# Minibinder design against a Dietzia TetR family transcriptional regulator

Target sequence: MAILGLLVDDLLSEPLTTAGRLDRLFADVAATAAAAPVYFASLTGELERELAVPAVSAARTEQLTSTLVRLLTPGVAAGEVREDLPLRFLAQMVGSTYISVIRYWRESPDYDITLNSARASHFLTGALAPGTG

Starting binder: MSEREREAERAREEAAREFEAAFAEARAKAGGDERVLSFLEHAEIFFNEWRENKGDARITNILTRSIRAGRFHSV

Backbone model:
Amino acid sequence: MAILGLLVDDLLSEPLTTAGRLDRLFADVAATAAAAPVYFASLTGELERELAVPAVSAARTEQLTSTLVRLLTPGVAAGEVREDLPLRFLAQMVGSTYISVIRYWRESPDYDITLNSARASHFLTGALAPGTG
Amino acid sequence: MSEREREAERAREEAAREFEAAFAEARAKAGGDERVLSFLEHAEIFFNEWRENKGDARITNILTRSIRAGRFHSV
Repeated sequence: MAILGLLVDDLLSEPLTTAGRLDRLFADVAATAAAAPVYFASLTGELERELAVPAVSAARTEQLTSTLVRLLTPGVAAGEVREDLPLRFLAQMVGSTYISVIRYWRESPDYDITLNSARASHFLTGALAPGTG
Repeated sequence: MSEREREAERAREEAAREFEAAFAEARAKAGGDERVLSFLEHAEIFFNEWRENKGDARITNILTRSIRAGRFHSV
């Protein structure tokens, strides 16, 4: 997905924390749905149809996971991301949450994507944080 | 119209001019490179809808920087 990769490149170029990058990423999905809903719905619908085909799904999942590994990598070095789970697993959870927010927005006319994107970022920030115990 | 709204409008208009300039330059240089042409087509479709719906200048500027740097991600 061209837009996601461009957004990640931009976020990595700025002096942000992992939480800041997640906040911006999810705010951008909400902004895209609000300002480019036809483009965004068409693109995400095509992605969902591709994910239903096992061979295509594997390639697309790997592309998404690799992009999100890039997003999370600086936070590992900075001590912002838990190290008791594999980084690729954490990236997969971020990616699954990202897709889920988009899916619910497409499937429900009253889904508040702005509110739920912010919720998703907050949830993931907590889930990714290093534990104390 | 508030001063904040006028400032946001000016930022969007400036970003739109910069995108259009970058797009035109890249389109002229693309030749028959289908990877570049495909990216520019998708970027233009997004930009037109984004602009019409008053989408934030930051995302427009991200596209412009990518185009000017020659970073044509596959779509």

Nothing was tested in the lab, so all structures and effects on binding are a model's predictions.

## Helix 2 and the flanking positions

The first variant carried E49Q in the binder's second helix. The starting design had no reliable docked position, so E49 had no contacts to assign. By the model, the variant was less likely to bind. It too lacked a settled placement, leaving the cost of removing the charge unexplained.

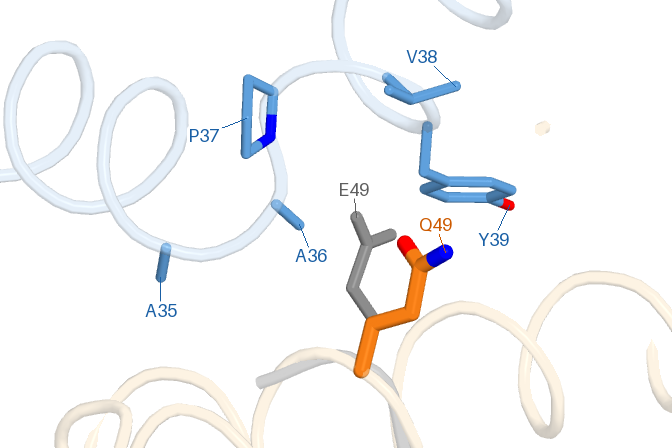
E49Q near target A35 to Y39, with the old side chain gray, the new one orange and target residues blue. Each close-up shows one of several predicted models, with close polar atoms joined by dashes; the text follows the consensus of the predictions, so the two can differ.

H42V changed another helix 2 residue whose partners were unknown. The predicted chance of binding fell. Valine cannot hydrogen-bond through its side chain as histidine can, but with docking still uncertain, no contact could be blamed.

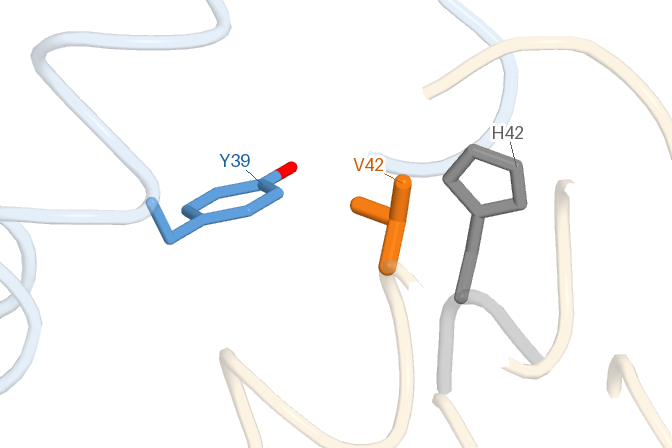
H42V beside target Y39.

A21E in helix 1 came with S74P in the C-terminal loop, again with no known contacts for the old residues. The model rated this variant far more likely to bind, and it became the parent sequence. P74 formed a backbone-to-backbone hydrogen bond with target A2, while E21 had no consistent partner. Proline may have stiffened the tail and glutamate may have helped indirectly, but neither was tested alone.

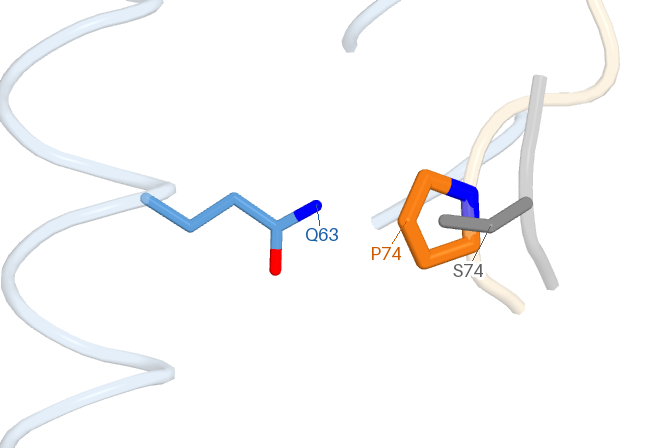
S74P with target Q63.

## The helix 2 and helix 3 faces

E49D was paired with I59V. In the parent sequence, E49 lay against target A36 and V38 and hydrogen-bonded to the backbone of V38 and Y39, while I59 in helix 3 rested on target D28. Binding became far less likely in the model, and no dependable complex emerged. Each change removed a carbon, so either side chain may have fallen short of its partners.

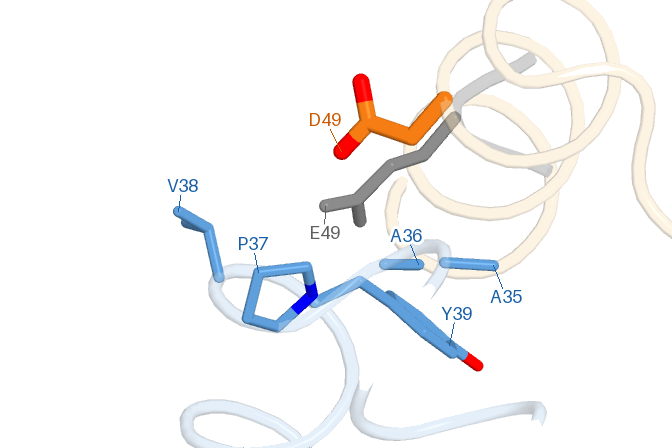
E49D with target A35 to Y39.

The next variant combined I45S and E49R. I45 had leaned on target Y39, next to the backbone held by E49. This pair was predicted to be far less likely to bind, and its placement was uncertain. Serine offers little surface to an aromatic ring, and arginine cannot accept hydrogen bonds from backbone amides, so both were plausible causes.

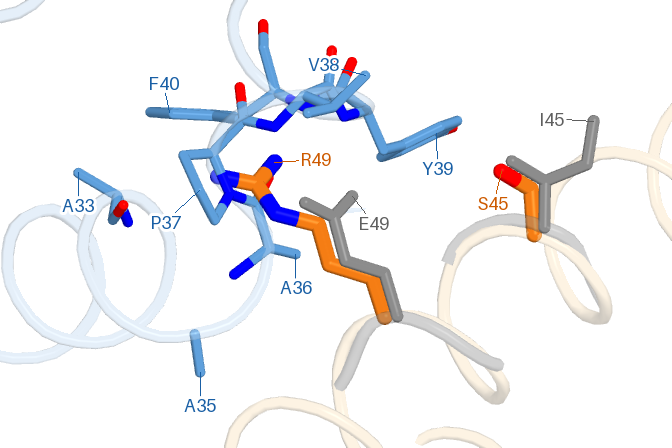
E49R and I45S laid onto the parent sequence's pose, with target residues including A36, V38 and Y39.

I62Y altered a helix 3 residue that sat against target L6 and D10. The computed likelihood of binding dropped sharply. The binder no longer docked reliably, probably because a long ring with a polar tip did not fit the space that isoleucine filled.

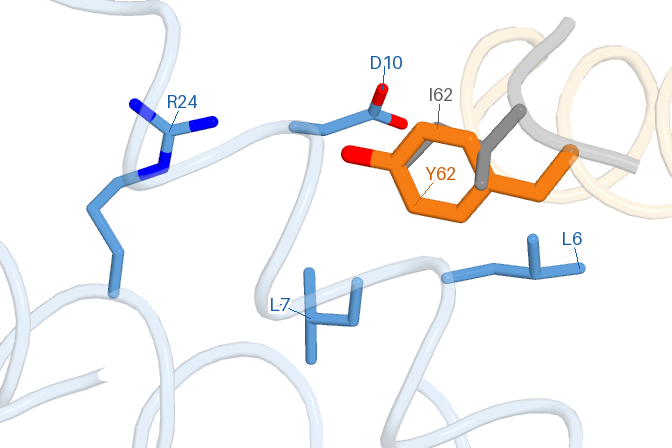
I62Y with target L6, L7, D10 and R24.

F46M was tried together with E49Q. F46 had touched target I3, A36 and Y39, near E49's site at A36 to Y39. The model found the variant far less likely to bind and could not place it with confidence. Methionine gave up a flat ring, and glutamine a charge that likely strengthened the backbone hydrogen bonds. E49Q had already hurt the starting design, so the cost of F46M remained unclear.

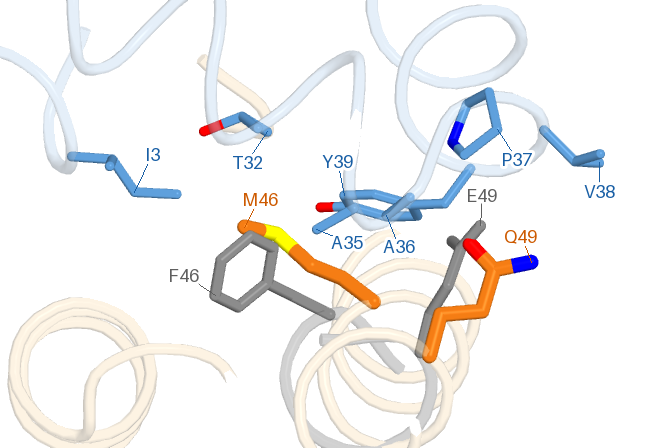
E49Q and F46M with target residues including I3, A36, V38 and Y39.

F39Y came with I59V. The binder's F39 had covered target A2 and L6, and I59 had met target D28. The predicted chance of binding was much lower, with no clear docking. A hydroxyl may have been unwelcome on that nonpolar patch, though the smaller valine could also have been responsible.

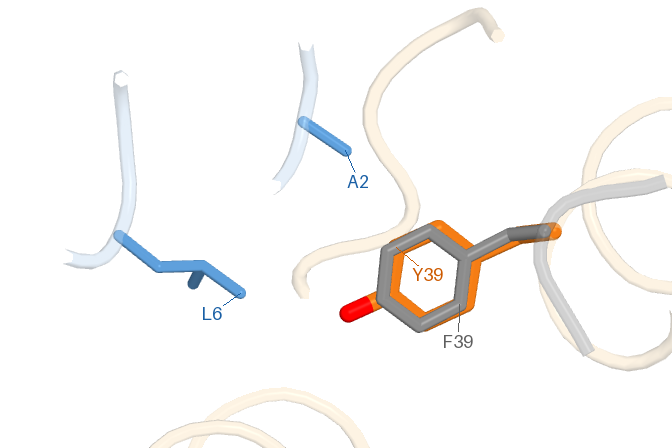
F39Y with target A2 and L6.

## The C-terminal loop and the helical contacts

I62Y returned alongside H73Y. I62 had contacted target L6 and D10, while H73 lay across target A2, G5 and L6 and hydrogen-bonded to D9. By the model, this variant was far less likely to bind. Its docking was unresolved, but I62Y alone had done the same, so little could be learned about H73Y.

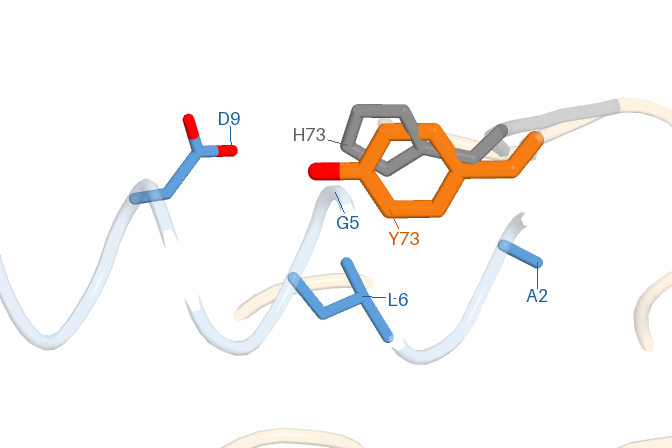
H73Y laid onto the parent sequence's pose, with target A2, G5, L6 and D9.

A28E was combined with E49D. The binder's A28, in helix 1, had no regular contact with the target, whereas E49 gripped the backbone of target V38 and Y39. The modelled prospect of binding fell steeply, and a defined complex was lost. E49D, shared with an earlier unfavorable variant, was the likelier cause.

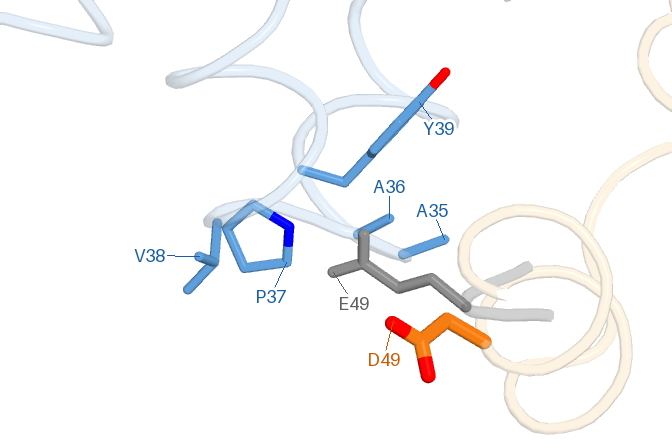
E49D, from the variant also carrying A28E, with target A35 to Y39.

H73R on its own replaced the histidine that spanned target A2, G5, L6 and D9. It left the binder less likely to bind, according to the model. R73 only grazed A2, the hydrogen bond to D9 was gone, and P74 lost its backbone bond to target A2. A positive charge near D9 might seem attractive, but the compact ring apparently seated the tail better than a long, flexible chain.

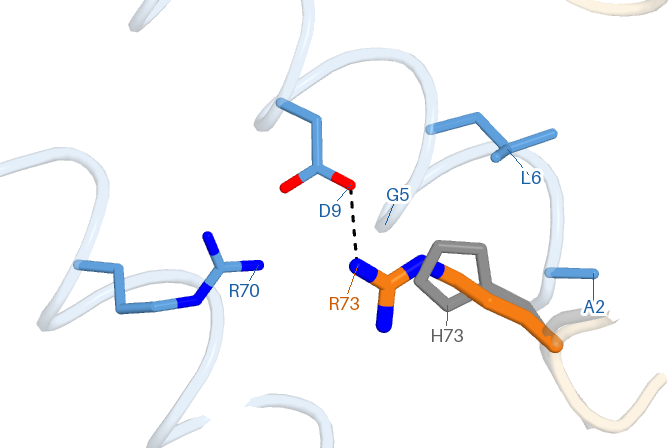
H73R with target A2, G5, L6, D9 and R70.

E49D was then made alone, shortening the residue that reached target A36, V38 and Y39. The model judged it far less likely to bind, and gave no trustworthy placement. Since the charge was unchanged, aspartate probably could not reach the backbone amides. This change was enough to account for the losses in both earlier variants containing it, leaving their other changes unjudged.

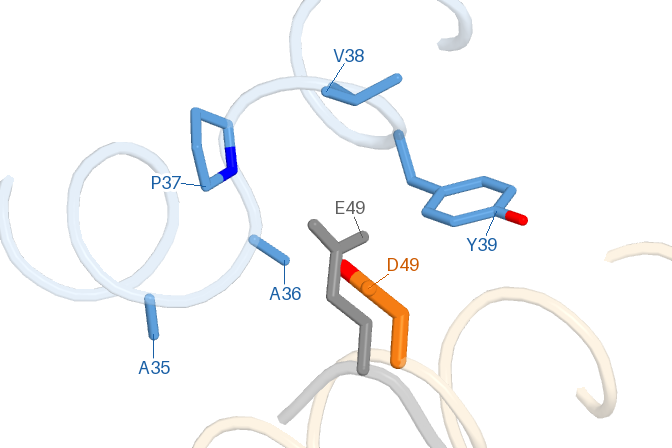
E49D as a single change, with target A35 to Y39.

R58K was paired with H73N. R58 had formed salt bridges with target D10 and D28 and lay against target R24 despite their like charges; H73 had occupied the patch from A2 to D9. Predicted binding became much less likely, and docking was again uncertain. Lysine lacks arginine's broad group for bridging acids, and asparagine lacks histidine's ring, so either could have mattered.

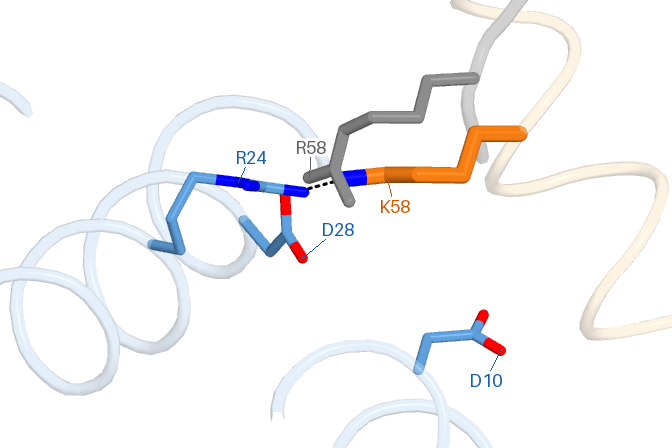
R58K with target D10, R24 and D28.

## Helix 3 and its surroundings

S66H enlarged a small helix 3 residue that touched target L6. The variant was far less likely to bind, by the model. No settled complex remained, suggesting that the ring crowded the surface around L6.

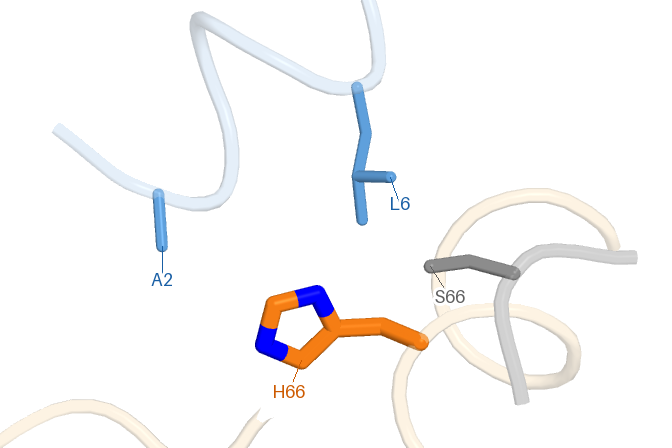
S66H with target A2 and L6.

T60V changed a helix 3 residue that made no lasting contact with the target. The model made this variant far more likely to bind, and it became the parent sequence. V60 also stayed clear of the target, but the interface shifted. Binder I59 gained target A31 and I62 gained L7, while F46, W50 and S66 lost target I3, A31 and L6, respectively. Swapping a hydroxyl for a methyl may have improved the binder's internal packing and reseated helix 3.

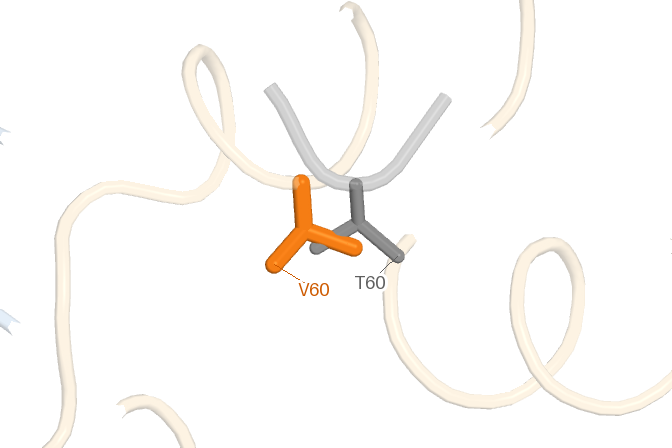
T60V, with no target residue close enough to be drawn.

F46I was made with R71K. F46 had rested on target A36 and Y39, and R71 in the loop lay against target D9 in a salt bridge. The computed chance of binding fell greatly. I46 kept only Y39, and K71 hardly reached D9. Binder F39, I59 and I62 also lost target L6, D28 and L7, respectively. New contacts from E49 to target P37 and I59 to T32, plus a backbone hydrogen bond from W50 to target A35, did not compensate. Losing the ring and the salt bridge probably loosened the fit, though their shares could not be separated.

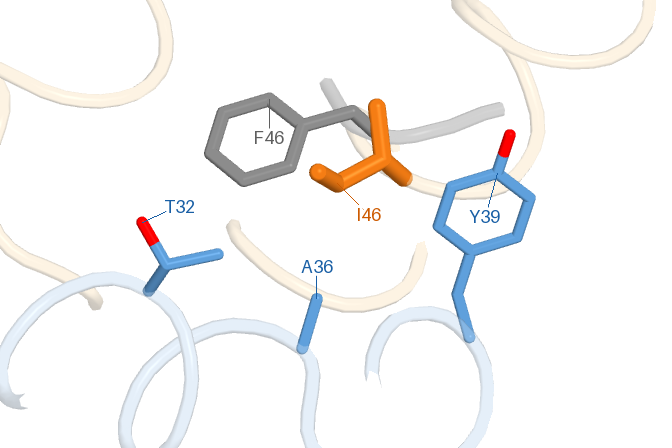
F46I with target T32, A36 and Y39.

## The interface as a whole

The best design carried A21E, T60V and S74P. It was predicted to be far more likely to bind than the start, with a confidently modelled interface.

Final binder: MSEREREAERAREEAAREFEEAFAEARAKAGGDERVLSFLEHAEIFFNEWRENKGDARIVNILTRSIRAGRFHPV

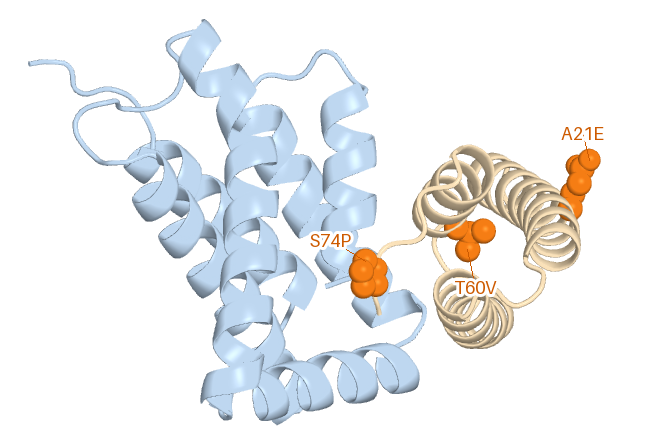
The final complex, with the target pale blue, the binder pale orange and side chains that differ from the start as orange spheres.

On helix 2, the predictions favored a full-length glutamate at 49 to hold the backbone of target V38 and Y39. Around it, binder H42 hydrogen-bonded to target Y39, nonpolar I45 and F46 packed against that residue, and W50 and N53 met target A35.

Target L6 was covered by binder F39, I62 and H73, with the branched aliphatic I62 also reaching target L7 and I59 reaching A31. The target's acids were matched by arginines: binder R58 with D28, R65 with D10 and R71 with D9. The favored tail had histidine at 73 and proline at 74, and valine was preferred to threonine at 60, away from the target.

The clearest things to avoid, by the model, were aspartate or glutamine at 49, valine at 42, tyrosine at 62, histidine at 66 and arginine at 73. Changes at 39, 45, 46, 58, 59 and 71 were unfavorable only in combinations, so the case for keeping those side chains rested mainly on their modelled contacts.